A binder for the probable prefoldin subunit 6 of Strongyloidea faced a mixed chemical problem. The site combined an exposed strand edge, whose backbone offered hydrogen bonds, with neighbouring helices, and its nonpolar patches lay among acidic and basic side chains. Covering one kind of surface meant approaching the other.

The target sequence was: MSAEQLKAQFEEALQKYKEIENDREKYISNRQHLESQLTENTLVKSEFDFLEEDAKVYKLIGACLIRQDIAEARANVEKRLEYITAEMWVVKVIHVFHQNEMS

The starting minibinder, 83 residues long, was: MSEEEKAAKAKKLIEDYAAKHPVIKEKIKSNDGYFIIKRTPDGKIEVAFFSEDNGDGFVKKIDPNDPDDKELYAELKKVLFAQ

In silico complex, binder last:
Amino acid sequence: MSAEQLKAQFEEALQKYKEIENDREKYISNRQHLESQLTENTLVKSEFDFLEEDAKVYKLIGACLIRQDIAEARANVEKRLEYITAEMWVVKVIHVFHQNEMS
Amino acid sequence: MSEEEKAAKAKKLIEDYAAKHPVIKEKIKSNDGYFIIKRTPDGKIEVAFFSEDNGDGFVKKIDPNDPDDKELYAELKKVLFAQ
């Protein structure tokens, strides 16, 4: 095996290592973001569960607040929570798959 | 005061408050979302926000005895919960 071949093999291995490190950093950051979103949205959803008639619910559309139906707003928040939970599961599955490939 | 005027005033009040609270300010930058504003049994006003753009949100209790909160508390009570 030539010195040129050994250098090429080393450079290829280094590039693969950098890619793995980048993927790991992306996974950790994405998971932390999704966990924060889930925590905050769970708290927001709980506020919809105990609304009194004098509670004010507004939809923010661009720069405007428009008074909103409580039931519609609750349903939309619930749909977002389902989406976030599914995203967390997909991110977790992708991470496990990457770990198995690198083993 | 019309519902539209009340909503616009409440939005302005929350934005002015958020200017002093960088975390809240960043979370309400979205173009879509929901605000919930309600009185709580402990005598506070609760402001909650949920963004549909990026999924961020917060819940903040506005305490009339906290110097940072008292202006927002008084103004929201006057605008949204008078009578």
């Amino acid at each position: 095996m030539s010195a040129e071949q050994l250098k090429a093999q080393f450079e290829e291995a280094l590039q693969k290592y950098k890619e793995i490190e980048n993927d790991r950093e992306k996974y950790i950051s994405n998971r932390q973001h999704l966990e924060s979103q889930l925590t905050e949205n769970t708290l927001v959803k709980s506020e919809f569960d105990f609304l009194e008639e004098d509670a004010k619910v507004y939809k923010l559309i661009g720069a405007c607040l428009i008074r909103q139906d409580i039931a519609e707003a609750r349903a939309n928040v619930e749909k977002r929570l389902e989406y976030i939970t599914a995203e967390m599961w997909v991110v977790k599955v992708i991470h496990v798959f990457h770990q198995n490939e690198m083993s | 005061m019309s519902e539209e005027e009340k909503a616009a005033k409440a939005k302005k009040l929350i934005e002015d408050y958020a200017a002093k609270h960088p975390v809240i300010k960043e979370k309400i930058k979205s173009n879509d979302g929901y605000f919930i504003i309600k009185r709580t049994p402990d005598g506070k006003i609760e402001v909650a926000f949920f963004s549909e753009d990026n999924g961020d949100g917060f819940v903040k209790k506005i305490d009339p005895n906290d110097p940072d909160d008292k202006e927002l508390y008084a103004e929201l009570k006057k605008v949204l919960f008078a009578q």

No experimental measurements were involved; all structures and binding effects were computational predictions. Each step made one or two swaps in the parent sequence, meaning the best design up to that point.

The first step, E46->V in the binder's second strand, improved the modelled interface. The glutamate had rested against target E47, bringing two negative charges together. Valine kept the contact without the charge, so relief of repulsion was the likely benefit. Binder K38 also gained a hydrogen bond to the backbone of target E47. The swap was carried forward.

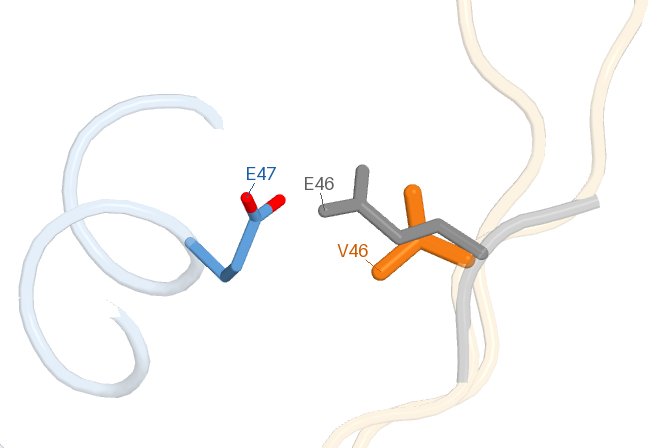
E46->V beside target E47, with the old side chain gray, the new one orange and target residues blue. Only one of the repeated predictions is pictured each time, with dashes for its possible hydrogen bonds; the text goes by what most predictions agree on, which may be fewer bonds.

With I37->V, in the first strand, predicted affinity was essentially unchanged. Valine preserved the backbone hydrogen bond to target K56 but, being one carbon smaller, no longer reached target Y58. Binder F35 came against that ring instead, perhaps compensating. The parent sequence kept isoleucine.

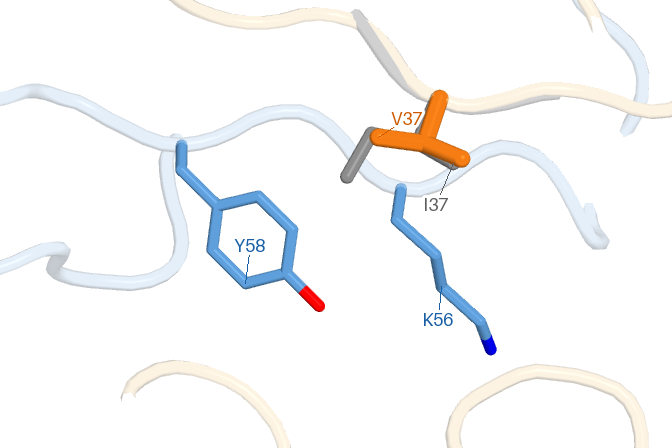
I37->V with target K56 and Y58.

When A7->Y in the first helix accompanied F35->I in the first strand, the modelled interface deteriorated. Both positions lost their nonpolar contact with target L65, and binder I37 parted from target Y58. Poorer coverage of this patch was a plausible cause, although neither swap could be blamed individually. Both were dropped.

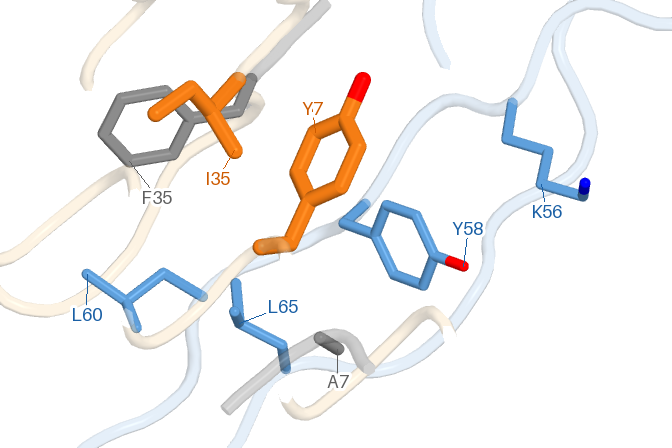
F35->I and A7->Y with target K56, Y58, L60 and L65.

The loop swap N31->E left predicted affinity about level. Glutamate added some contact with target G62, but the existing hydrogen bond joined the two backbones and did not need the asparagine side chain. The swap was not retained.

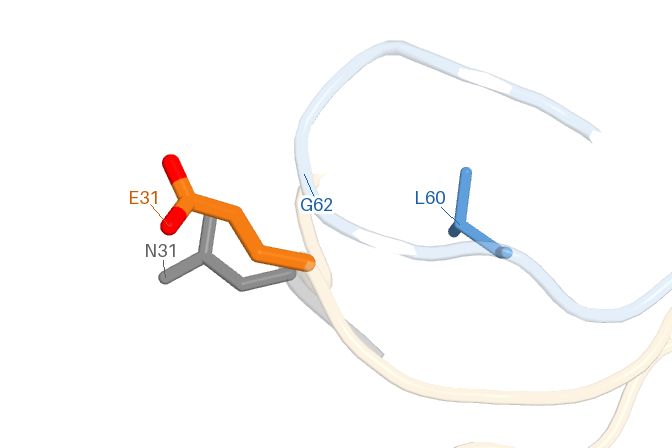
N31->E near target L60 and G62.

Pairing N31->R with K38->R in the first strand increased predicted affinity. Position 31 kept its backbone bond to target G62. Like the lysine before it, R38 formed a salt bridge with target E47 and touched target A55; it also lay against target F50, while giving up the lysine's hydrogen bonds to the target backbone. Arginine's broad, flat charged group may have suited this partly nonpolar setting, but the two contributions were not separated. Both entered the parent sequence.

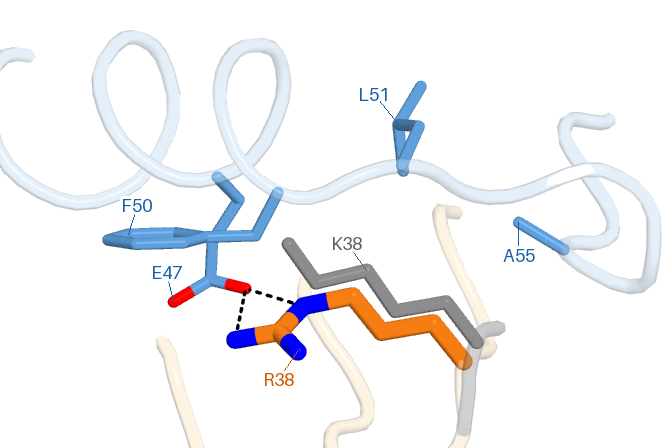
K38->R among target E47, F50, L51 and A55.

The next step combined G57->N in the third strand with L80->Y in the third helix, and the modelled interface deteriorated sharply. Glycine's backbone hydrogen bond to target E40 gave way to asparagine contacts with target E40, N41 and V44. Tyrosine hydrogen-bonded to target Y58, which lost its contact with binder I37, and the backbone bond to target G62 disappeared. The larger side chains may have disturbed a close fit; neither was kept.

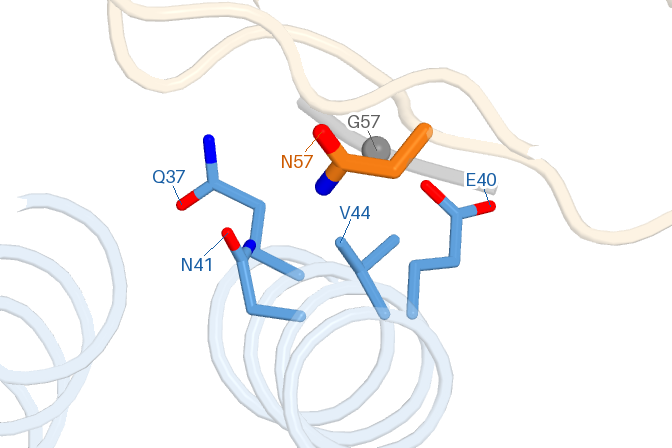
G57->N with target Q37, E40, N41 and V44.

Tried again in the updated parent sequence, I37->V made no appreciable difference to predicted affinity. The backbone bond to target K56 survived, and binder F35 again took over contact with target Y58. Isoleucine stayed.

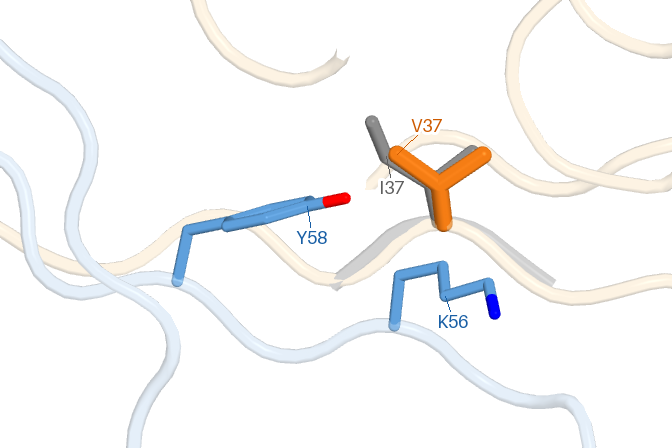
I37->V beside target K56 and Y58.

After R31->E in the loop and R39->K in the first strand, predicted affinity held steady. Lysine preserved the salt bridge to target D54, and the backbone bond from position 31 to target G62 survived charge reversal. Neither swap was adopted, but this tolerance hinted that R38 had supplied the earlier paired gain.

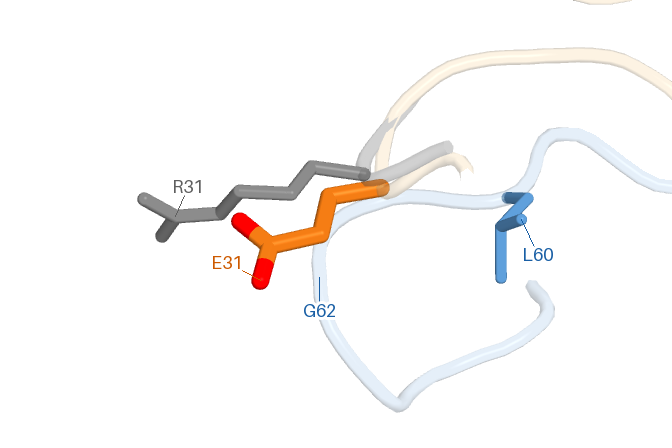
R31->E near target L60 and G62.

Combining I37->V with its neighbour R38->A decreased predicted affinity. Alanine still touched target A55 but could neither pair with target E47 nor reach target F50. Because I37->V alone had been neutral, removal of the arginine was the likelier cause. The parent sequence stood.

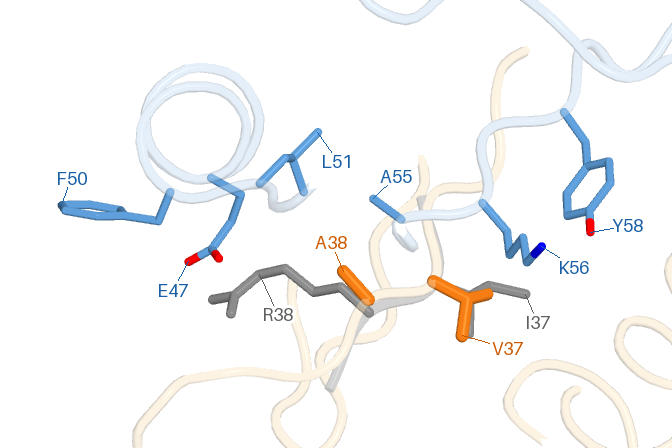
R38->A and I37->V with target E47, F50, L51, A55, K56 and Y58.

On its own, L80->Y caused the modelled interface to deteriorate. Tyrosine kept leucine's contact with target K56 and added a hydrogen bond to target Y58, but binder F81 and I37 lost their respective contacts with those residues. The new bond apparently did not repay the displaced packing, and leucine remained. The larger decline with G57->N present suggested that asparagine had carried a further cost.

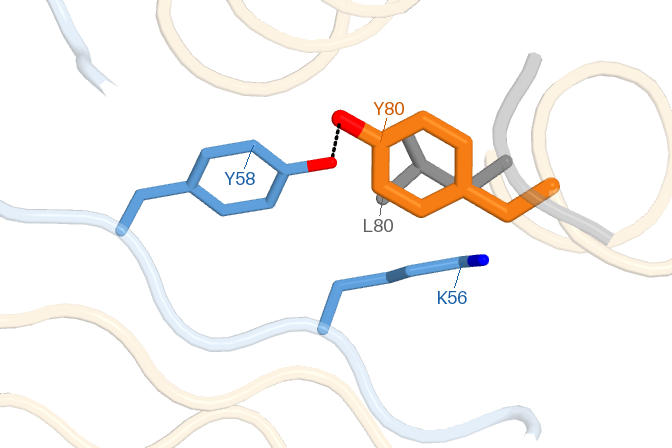
L80->Y with target K56 and Y58.

F81->E, in the loop at the binder's C-terminal end, decreased predicted affinity and was discarded. Phenylalanine had lain against target D54 and K56, whereas glutamate found no lasting partner. Even charged residues offer methylene groups for packing, and a ring seemed to use that surface better than a carboxylate used the nearby positive charge.

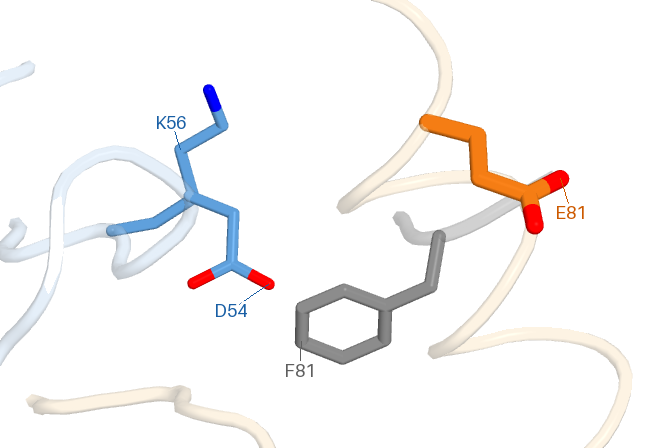
F81->E near target D54 and K56.

Enlarging a second-strand aromatic through F49->W left the modelled interface about as good as before. Either ring rested on target L60, and the larger one reached no additional partner. Phenylalanine was retained.

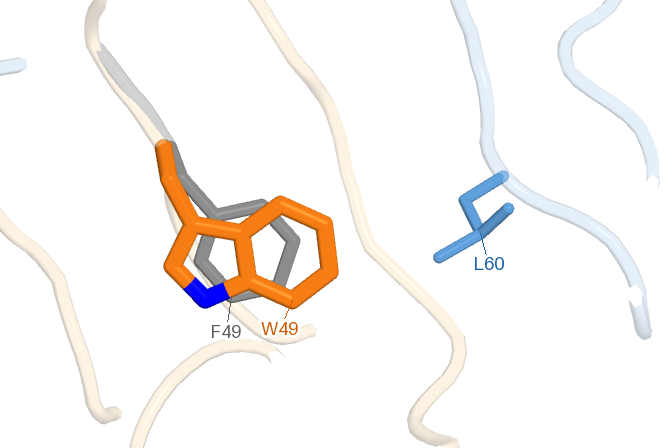
F49->W beside target L60.

With A7->I in the first helix, predicted affinity scarcely moved. Isoleucine touched target Y58 and L65 just as alanine had, so the extra nonpolar bulk appeared to be tolerated without reward. The parent sequence kept alanine.

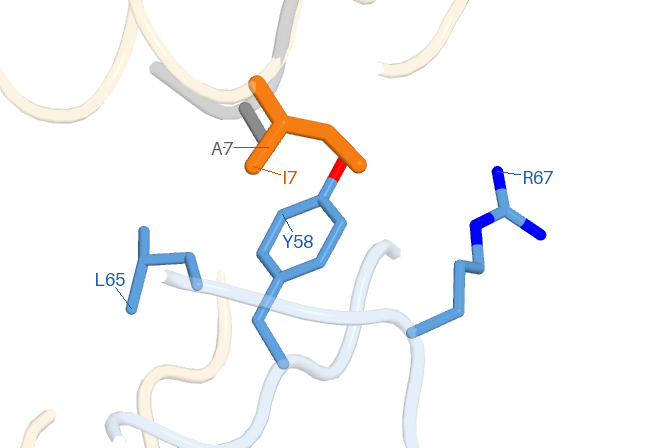
A7->I with target Y58, L65 and R67.

The first-strand swap Y34->T improved the modelled interface. Tyrosine had spread across target K59, Q68, A73 and N76, hydrogen-bonding to K59 and N76. Threonine simply hydrogen-bonded to target Q68, while binder D32 gained a salt bridge with target K59. Removing the ring may have freed that lysine to pair, and threonine is generally well suited to strands. The swap was carried forward, although the new residue touched less of the target.

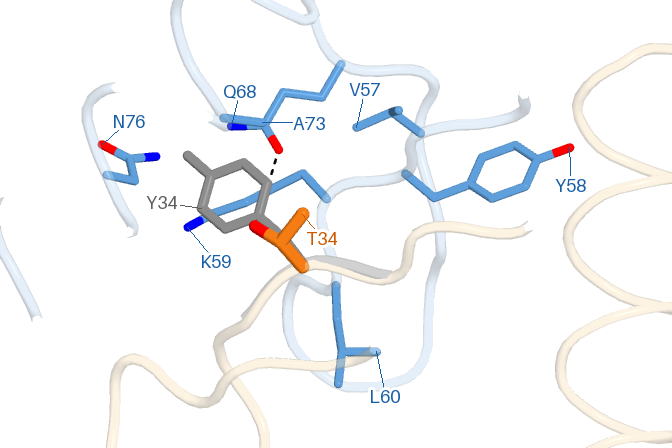
Y34->T with target V57, Y58, K59, L60, Q68, A73 and N76.

D53->Q, in a binder loop, had no clear effect on predicted affinity. Both side chains only grazed target R80, so the charge probably contributed little. Aspartate stayed.

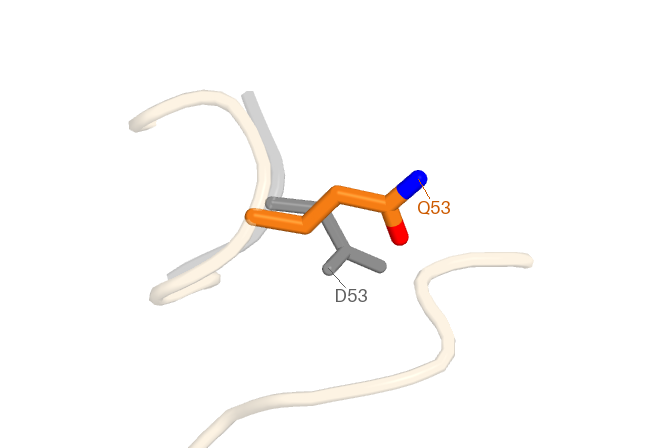
D53->Q, with no target residue close enough to be drawn.

Following S51->W in the second strand, predicted affinity decreased. Serine had hardly reached target R80; tryptophan settled on target L60, which lost its contact with binder F49. Binder I37 also left target Y58, and the bridge from binder D32 to target K59 broke. The bulky ring seemed to compete for occupied space and was not kept.

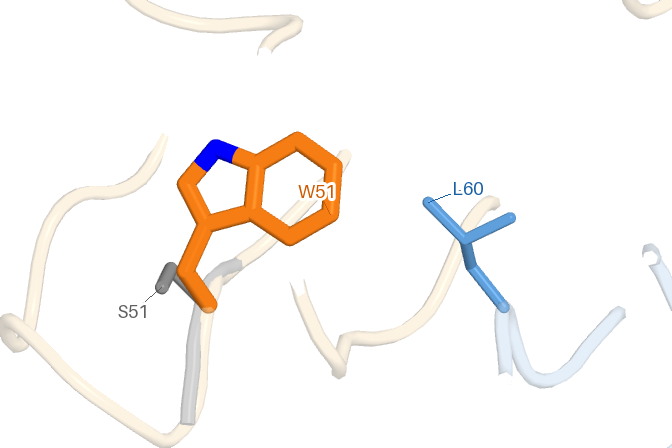
S51->W beside target L60.

The reversal T34->Y, together with V59->R in the third strand, made the modelled interface deteriorate. Tyrosine regained its broad contacts, while binder D32 lost its bridge to target K59. Arginine formed a salt bridge with target E47 but gave up valine's contact with target V44. The tyrosine might have explained the decline alone, leaving arginine's effect uncertain. Both were set aside.

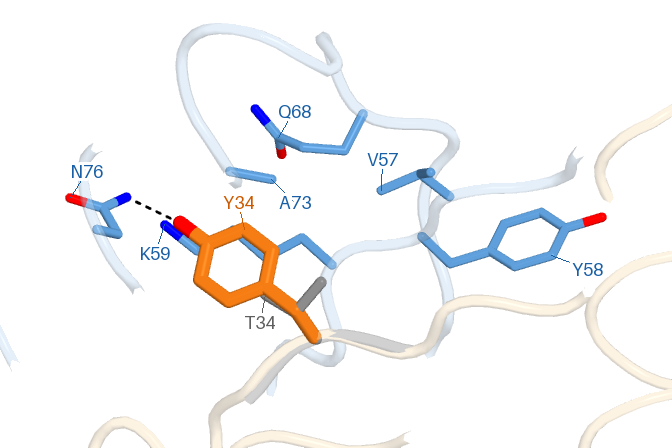
T34->Y with target V57, Y58, K59, Q68, A73 and N76.

Placing a charge in the first strand with F35->E decreased predicted affinity. The backbone bond to target Y58 persisted, but contact with target L65 vanished, as did binder I37's contact with target Y58 and binder D32's salt bridge. A carboxylate was probably a poor match for this nonpolar patch, and phenylalanine remained.

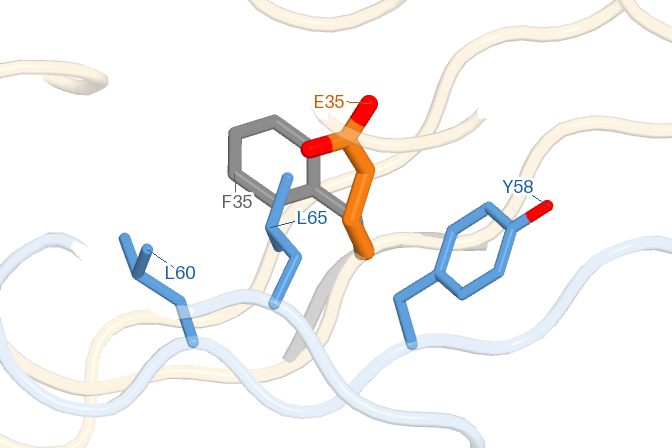
F35->E with target Y58, L60 and L65.

The best design in the series carried E46->V, N31->R, K38->R and Y34->T. Its interface was modelled with confidence, and its predicted affinity was far above that of the start.

Its sequence was: MSEEEKAAKAKKLIEDYAAKHPVIKEKIKSRDGTFIIRRTPDGKIVVAFFSEDNGDGFVKKIDPNDPDDKELYAELKKVLFAQ

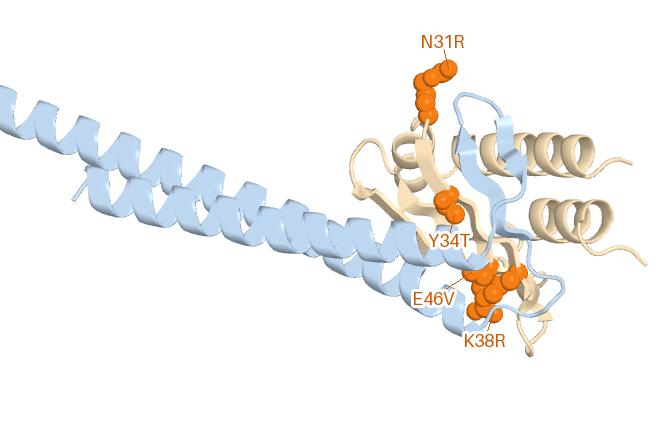
The final complex, with the target pale blue, the binder pale orange and side chains differing from the start as orange spheres.

Overall, the predictions favored a binder that paired with the target's strand edge, using the backbones of G33, F35 and I37 against target L60, Y58 and K56. Around this pairing they favored nonpolar cover: binder A7 and F35 on target L65, I37 on target Y58, an aromatic at position 49 on target L60, and L80 and F81 on target K56. Binder F50 and V59 covered the neighbouring helices. Near target E47, the preferred binder arrangement was an uncharged valine at position 46 and a long positive side chain at 38, while either arginine or lysine at 39 served target D54. Position 34 fared better with compact, polar threonine than with tyrosine, and loop positions 31 and 53 tolerated changes of charge.

The predictions disfavored glutamate at binder positions 35, 46 and 81, large rings at 51 and 80, and probably shortening R38 or replacing G57 with asparagine. An added contact tended not to help when it displaced ones already in place.